# Side-chain replacements in a minibinder against a DUF4268 protein

The target was a bacterial DUF4268 domain-containing protein.

Target sequence: MYSKAEAKKLREDFWISFGKSFPRKWTLYNTKIKDFSFKFSFDTRKARVLLAVEDPDETTRSLYYNKLLSLKTLLQEEYLPDLVFEEHFLLDNGKEISCVYVELPNVTIHNKATWQSAMEFLYQSMLQFEAFWAEYKDIIQEEK

Starting binder sequence: QEEDDEIGEVNPDVVERKIEAGDLEGLAAYLARKLGFDPSLTVREAIFDALDNALEQEEFFLIFYLAAVLQ

The predicted pose of the binder on its target:
């Protein structure tokens, strides 16, 4: 069990090391779609890479989620086989978003022995999302 | 336009352009203004404080860009 100060240092060490190990210009928020971004996540139980649709307007959120859903077979067959689709995803603060994500279970930011597996998962999964985005962004960015 | 005056969210396009231009003094000044830091901070102090803030907020574009600058 780690103190709060030790836990904070582990998060710092992990993300600084990850950024230095994989110095790549990730898309992240820069999708040209408001509240539509690629995200990394790594906590005490799992790592995830997500494409999050966070617009508070449910109609706009549903529009972009349904565009992703229409590409589900393509995404799962050519990019991310284990991709999960969640139209109604509750964040810890109670905010509802839509997202698609992949998850690596049984890795923890508090256990450095799992860091190499987590880093490889985060890197390779985001690379596949980036490859998808490079090919399909024009379709998703269209208003209709 | 992209160097707006108010405290608030850091615009990653501004950060990227200043890093690509090698304008670390401008980067530090921009970050201090947006995040409300003491304007008398050195360039290095402002960038470290911004990195600490980005880690706390999980702002990955800042984490990755600022870590690269400080390495």

All structures and binding effects described here were computed, and none was measured.

## Mutant 1

With binder phenylalanine 60 changed to aspartate, predicted affinity moved downward. The ring, on helix 4, had rested against the target's Trp15 and Phe40, and the mutant could not be placed reliably. In this background, exchanging an aromatic contact for a charge probably cost more than it returned. The starting design remained the baseline.

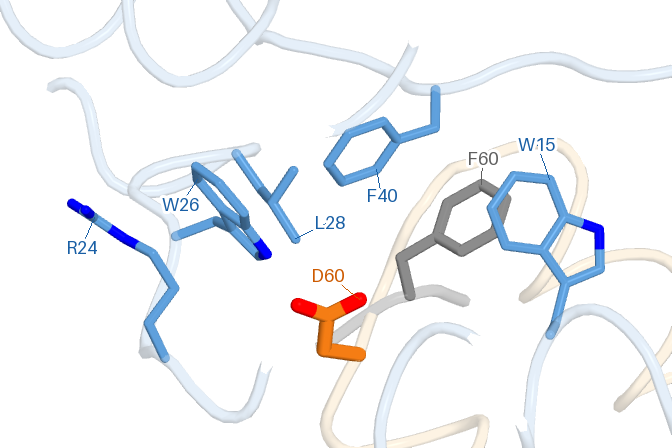
Phenylalanine 60 to aspartate near target Trp15 and Phe40, with the old side chain gray, the new one orange and target residues blue. The close-ups each come from a single predicted structure, whose polar contacts are dashed; some don't hold up in repeat predictions, and the text doesn't count them.

## Mutant 2

The binder carrying phenylalanine 48 to arginine and phenylalanine 61 to asparagine was predicted to bind about as well as the baseline. Position 48, on helix 3, made no lasting contact with either side chain. Position 61, on helix 4, traded target Tyr29 for the neighboring Leu28, perhaps an even exchange. The pair was not kept.

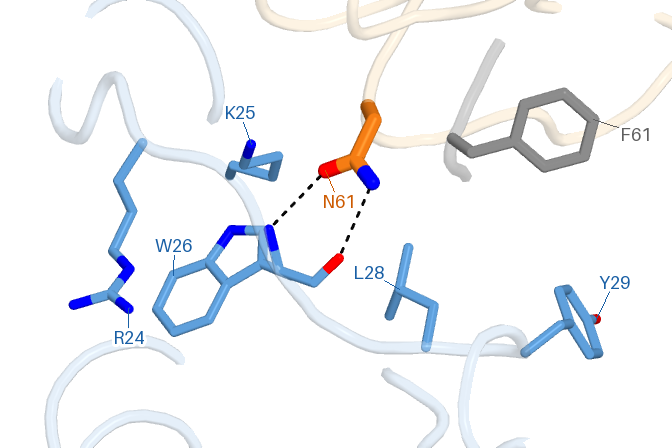
Phenylalanine 61 to asparagine, with target Trp26, Leu28 and Tyr29.

## Mutant 3

The short version for glutamate 16 to aspartate: likely no change in predicted binding. This helix 1 residue formed a salt bridge with target Lys25 before and after, so the flexible lysine apparently accommodated the shorter acid. Glutamate stayed.

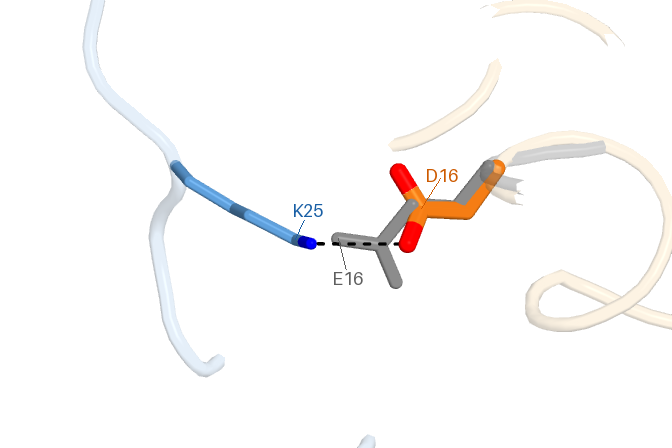
Glutamate 16 to aspartate beside target Lys25.

## Mutant 4

With aspartate 13 to alanine and phenylalanine 48 to arginine, modelled binding surpassed that of the baseline. On helix 1, Asp13 had only grazed target Tyr29 and Asn30, whereas alanine settled against Tyr29. Arg48 brushed target Ile16. Elsewhere, binder Glu20 gained a salt bridge to target Lys25, and binder Phe61 reached target Trp26.

A methyl group plausibly suited the tyrosine ring better than a carboxylate did, although neither replacement was tested alone. Both entered the new baseline.

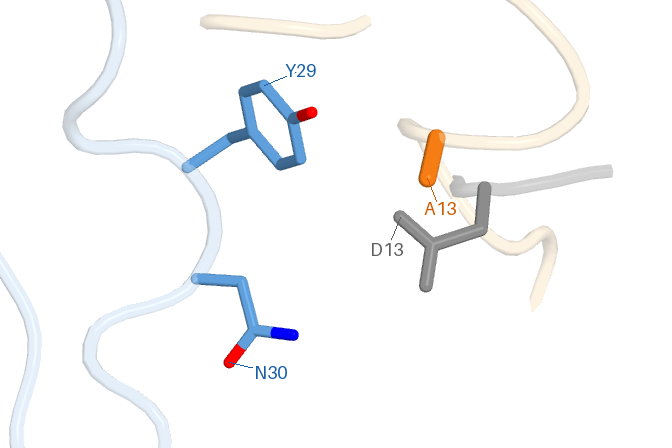
Aspartate 13 to alanine, with target Tyr29 and Asn30.

## Mutant 5

Under alanine 13 to serine and glutamate 56 to phenylalanine, computed affinity fell steeply. Ala13 had lain against target Tyr29, while Glu56, on helix 3, had no consistent partner. No dependable binding mode emerged. A hydroxyl may have spoiled the small nonpolar contact, but the new phenylalanine could also have been responsible. Neither was retained.

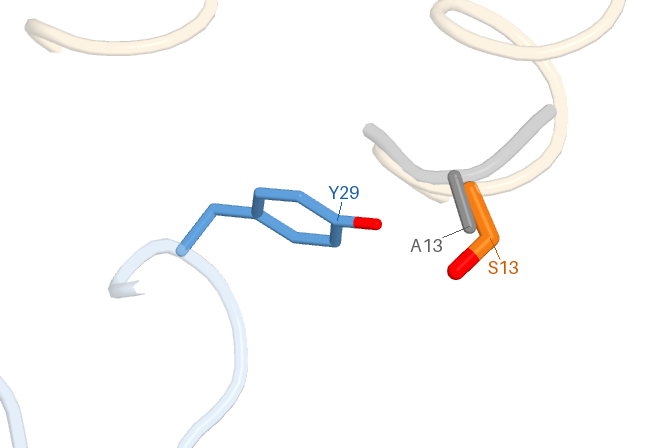
Alanine 13 to serine beside target Tyr29, with the mutant superimposed on the earlier pose.

## Mutant 6

The mutant with phenylalanine 61 to leucine and alanine 67 to valine was predicted to bind far worse. Along helix 4, Phe61 had touched target Trp26, Leu28 and Tyr29, and Ala67 had sat against target Ile16. The mutant's placement was uncertain. Leucine may have covered the target loop poorly, or the branched valine may have crowded Ile16. The baseline stood.

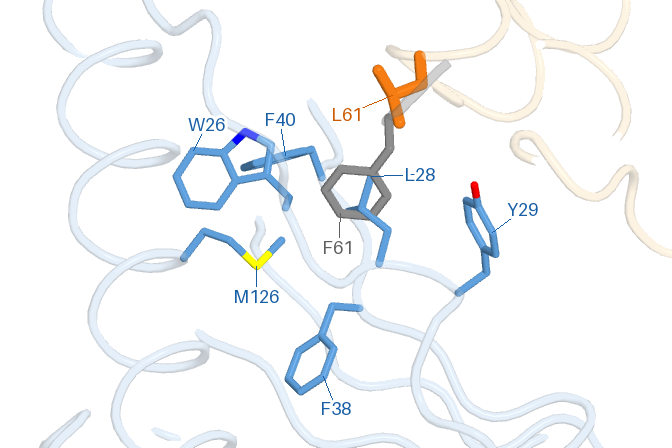
Phenylalanine 61 to leucine among target Trp26, Leu28, Tyr29 and Phe40.

## Mutant 7

In brief, the prediction for glutamate 56 to leucine with phenylalanine 61 to arginine was much worse binding. Glu56 had no steady contact to lose, but Phe61 had leaned on target Trp26, Leu28 and Tyr29. No convincing complex formed in the model. A long cation could have been a poor match for that largely nonpolar patch, though its effect was not isolated. Both were dropped.

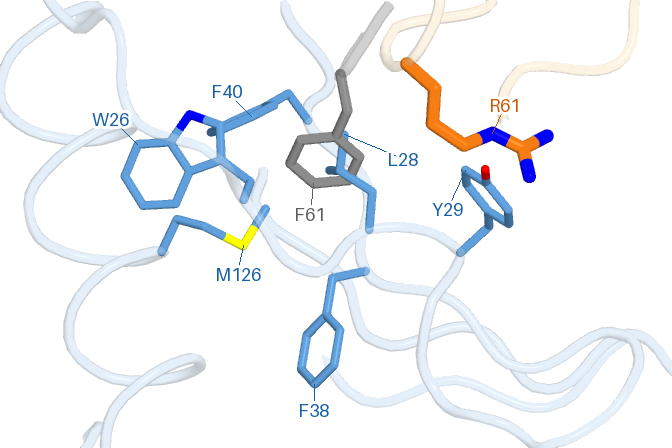
Phenylalanine 61 to arginine, with target Trp26, Leu28, Tyr29 and Phe40.

## Mutant 8

With leucine 55 to glutamate and phenylalanine 60 to aspartate, predicted binding trailed that of the baseline. Leu55, on helix 3, had packed against target Glu12 and Trp15 and made a backbone hydrogen bond to Arg11. Glutamate instead touched target Lys8 and lay close to the like charge of Glu12.

The binder shifted, and Asp60 exchanged the ring's contacts for a salt bridge to target Arg11 and a hydrogen bond to the backbone of target Phe42. Binder Leu51, Tyr65 and Gln71 gained packing, while Phe61 lost target Trp26. Repulsion at position 55 may have outweighed the gains, and the baseline was unchanged.

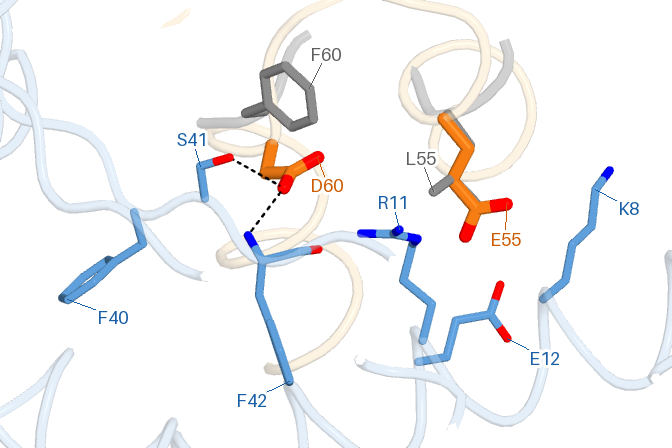
Phenylalanine 60 to aspartate and leucine 55 to glutamate near target Lys8, Arg11, Glu12 and Phe42, with the old binder superimposed on the new pose.

## Mutant 9

Under phenylalanine 60 to valine and phenylalanine 64 to proline, modelled affinity declined. Valine still reached target Trp15 and Phe40. Phe64 had nestled among target Trp15, Phe18, Gly19, Trp26 and Phe40, but proline merely skimmed Trp15 and Gly19. The binder moved, picking up packing against target Lys25 and Lys8. Proline removed a large ring and may also have distorted helix 4, although valine could have contributed. Neither was kept.

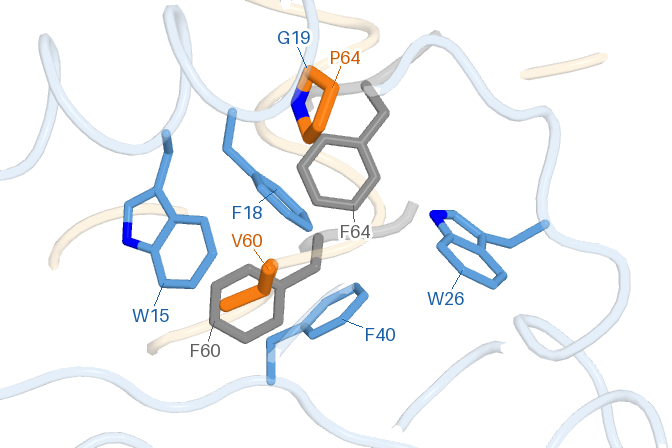
Phenylalanine 64 to proline and phenylalanine 60 to valine, with target Trp15, Phe18, Gly19, Trp26 and Phe40.

## Mutant 10

The mutant combining leucine 55 to alanine and glutamate 56 to aspartate was expected to bind far worse. Leu55 had covered target Glu12 and Trp15, Glu56 had no regular partner, and the mutant found no well-defined position. Alanine was perhaps too small to preserve that packing, and aspartate generally favors helices less than glutamate. The baseline held.

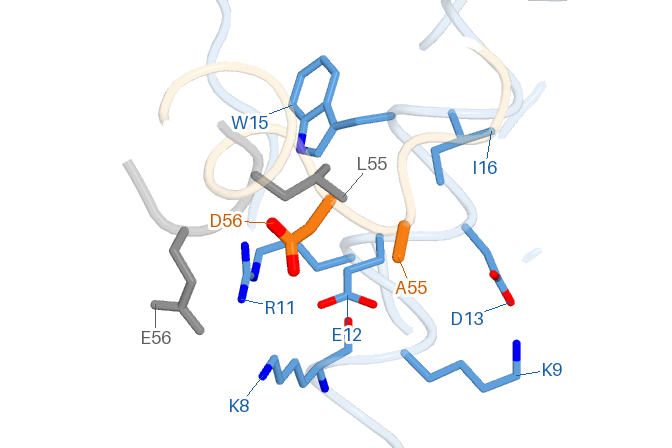
Leucine 55 to alanine and glutamate 56 to aspartate near target Arg11, Glu12 and Trp15, with the mutant overlaid on the earlier pose.

## Mutant 11

The short version for phenylalanine 60 to aspartate on this baseline: much better predicted binding. Where the ring had packed against target Trp15 and Phe40, aspartate formed a salt bridge with Arg11 and hydrogen bonds to Trp15 and the Phe42 backbone, while still lying against Trp15. The binder repositioned, and its Glu16 now engaged the backbone of target Tyr29 and Asn30. Binder Phe61 lost target Trp26, and binder Phe64 lost target Phe40.

Those polar partners probably repaid the cost of taking a carboxylate out of water. Context mattered, since the same replacement had fared worse in mutant 1, without Ala13 and Arg48. Mutant 8 differed from this one only by Glu55, which identified that residue as its liability. Asp60 joined the baseline.

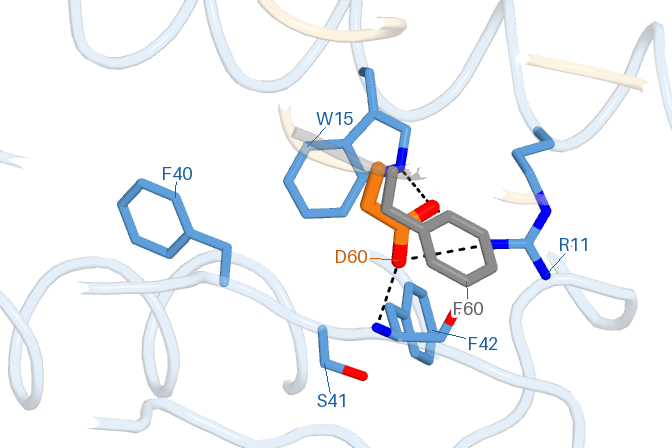
Phenylalanine 60 to aspartate with target Arg11, Trp15 and Phe42, the old binder overlaid on the new pose.

## Mutant 12

With glutamate 56 to methionine and tyrosine 65 to phenylalanine, computed binding fell far behind the baseline. In the repositioned binder, Glu56 had formed salt bridges with target Lys4 and Lys8, and Tyr65, on helix 4, had rested on target Leu28. The mutant had no trustworthy placement. Lost charge pairing was a plausible cause, but the missing tyrosine hydroxyl could not be excluded. Both were set aside.

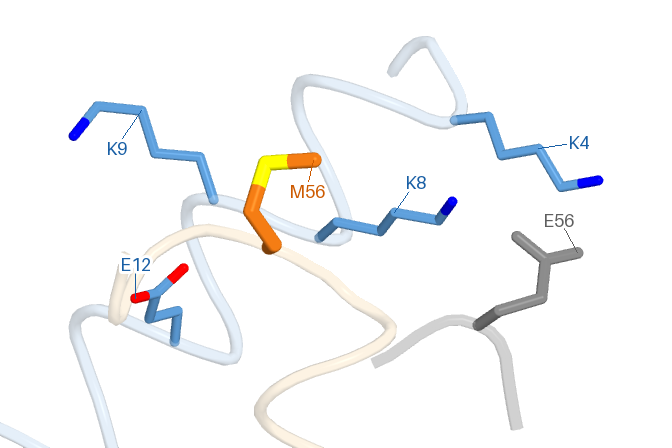
Glutamate 56 to methionine near target Lys4 and Lys8, with the mutant superimposed on the earlier pose.

## Mutant 13

Under glutamate 16 to alanine and isoleucine 63 to methionine, predicted affinity dropped sharply. Glu16 had hydrogen-bonded to the backbone of target Tyr29 and Asn30, and Ile63, on helix 4, had fitted against target Arg11 and Trp15. The new complex was too uncertain to interpret. Alanine could not supply those bonds, and methionine may have fitted less snugly. Neither was carried forward.

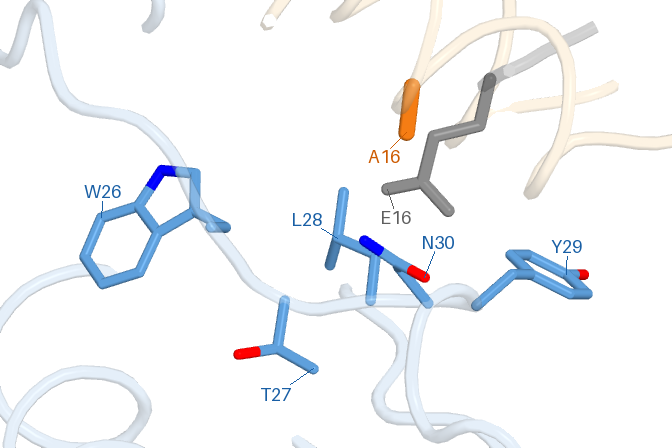
Glutamate 16 to alanine beside the target loop from Trp26 to Asn30.

## Mutant 14

The mutant with glutamate 16 to asparagine and glutamate 58 to alanine was modelled as binding far worse. In a shifted pose, Asn16 hydrogen-bonded to target Asn30 but let go of Tyr29. Glu58, in the loop before helix 4, had formed a salt bridge with target Arg11, which alanine scarcely reached. Weakening separate parts of the interface at once may explain the size of the loss. The baseline kept both glutamates.

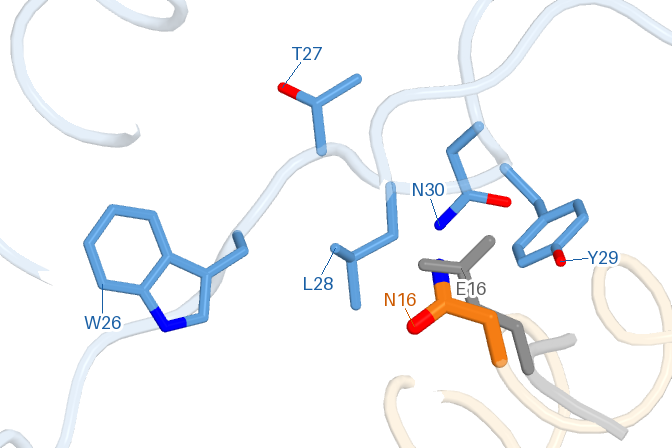
Glutamate 16 to asparagine, with target Leu28, Tyr29 and Asn30.

## Mutant 15

For arginine 48 to aspartate with leucine 55 to glycine, the prediction came down to much weaker binding. By now Arg48 had paired with target Glu12, and Leu55 had lain across target Lys8, Arg11 and Glu12. The mutant could not be positioned with confidence. Aspartate may have turned attraction into repulsion, while glycine removed a packing side chain and could have loosened helix 3. Neither stayed.

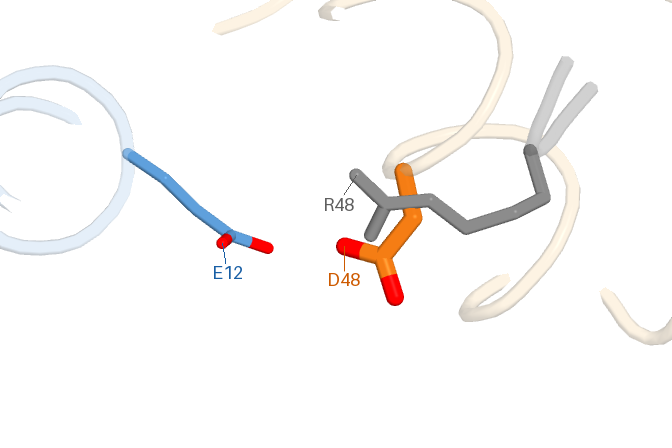
Arginine 48 to aspartate beside target Glu12.

## Mutant 16

With phenylalanine 61 to asparagine, predicted binding exceeded that of the baseline. The ring had contacted target Leu28 and Tyr29. Asparagine hydrogen-bonded to Tyr29 and to the backbone of target Phe38 and Phe40, and packed against Tyr29 and Lys39. Binder Asp60 also gained target Ser41, while binder Phe64 lost target Gly19.

An amide both donates and accepts hydrogen bonds, which probably suited the exposed backbone of this strand. Asn61 had made no such bonds in mutant 2, suggesting that it needed the pose adopted with Ala13 and Asp60. This mutant became the baseline.

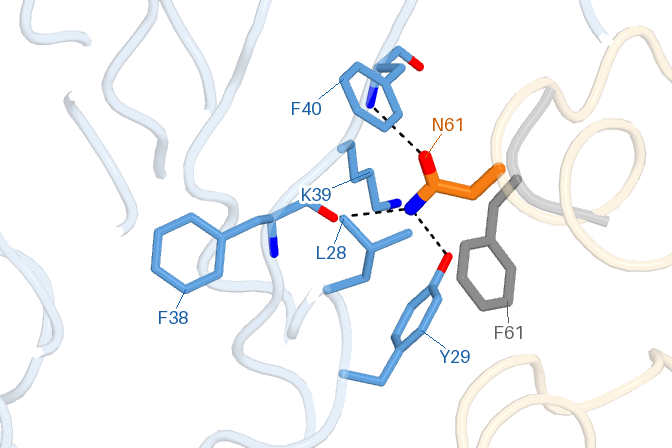
Phenylalanine 61 to asparagine, with target Tyr29, Phe38, Lys39 and Phe40.

## Mutant 17

Under glutamate 16 to tryptophan and glutamate 58 to histidine, computed affinity moved downward. Tryptophan lay against target Leu28 and Tyr29 but gave up the backbone hydrogen bonds, and histidine hardly met target Arg11. Binder Phe64 regained target Gly19 and Phe40, while packing against target Lys20 and Lys25 disappeared. The added nonpolar contact apparently did not make up for the lost polar interactions, and the pair was discarded.

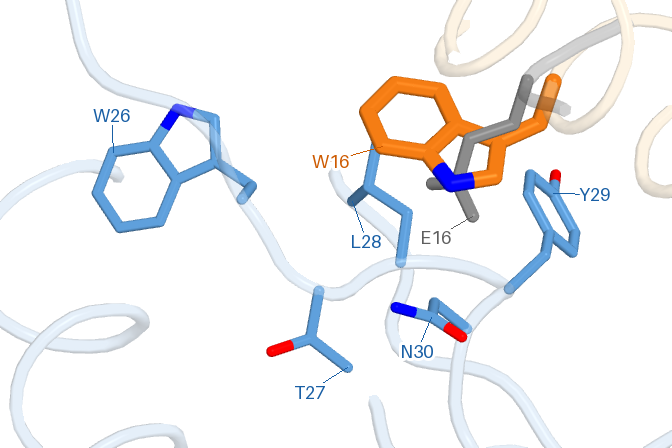
Glutamate 16 to tryptophan near target Leu28, Tyr29 and Asn30.

## Mutant 18

The mutant bearing leucine 55 to glutamate and asparagine 61 to glutamine was predicted to bind worse. Glu55 lost target Arg11 and again sat near the negative charge of target Glu12. Gln61 kept the hydrogen bond to the target's Phe40 backbone but lost those to Tyr29 and Phe38, and binder Asp60 slipped off target Ser41. Repulsion and an overlong amide could each have contributed. The baseline was retained.

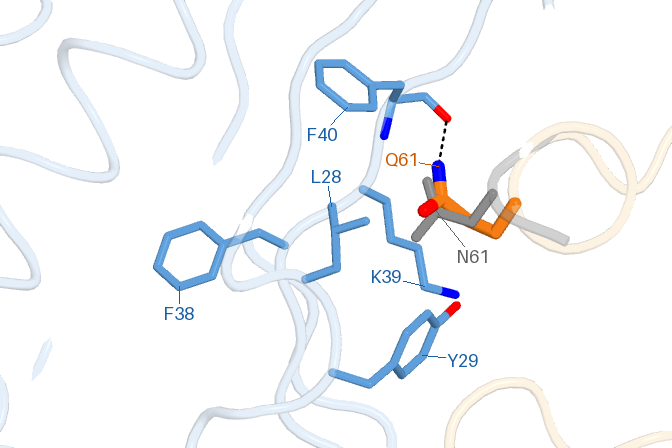
Asparagine 61 to glutamine, with target Tyr29, Phe38, Lys39 and Phe40.

## The best design

Mutant 16 ranked highest, with a confidently modelled interface and far better predicted binding than the start. It carried aspartate 13 to alanine, phenylalanine 48 to arginine, phenylalanine 60 to aspartate and phenylalanine 61 to asparagine.

Final binder sequence: QEEDDEIGEVNPAVVERKIEAGDLEGLAAYLARKLGFDPSLTVREAIRDALDNALEQEEDNLIFYLAAVLQ

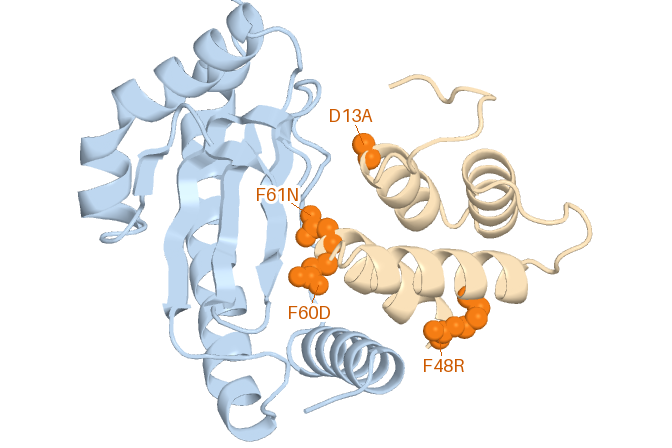
The whole final complex, with the target pale blue, the binder pale orange and side chains that differ from the start as orange spheres.

## What this target wanted from a binder

The predictions favored short polar side chains at binder positions 60 and 61, facing the target strand from Phe38 to Phe42. Aspartate at 60 linked that backbone with target Arg11 and Trp15, and asparagine at 61 linked it with target Tyr29. Both helped only in backgrounds containing Ala13 and Arg48. Beside them, the preferred designs kept nonpolar packing: Phe64 against target Trp15, Phe18 and Trp26, Leu55 and Ile63 along the target helix, and small alanines at 13 and 67 against target Tyr29 and Ile16, respectively.

Around this center, the favored charges were complementary, with binder Arg48 opposite target Glu12, and binder Glu56 and Glu58 opposite target Lys8 and Arg11. Binder Glu16 held the target loop backbone at Tyr29 and Asn30.

The clearest thing to avoid was an acid at position 55, next to target Glu12. On the less certain evidence of paired replacements, the predictions also disfavored removing the acids at 16, 56 or 58, shrinking Leu55, putting proline at 64, and placing leucine, arginine or glutamine at 61.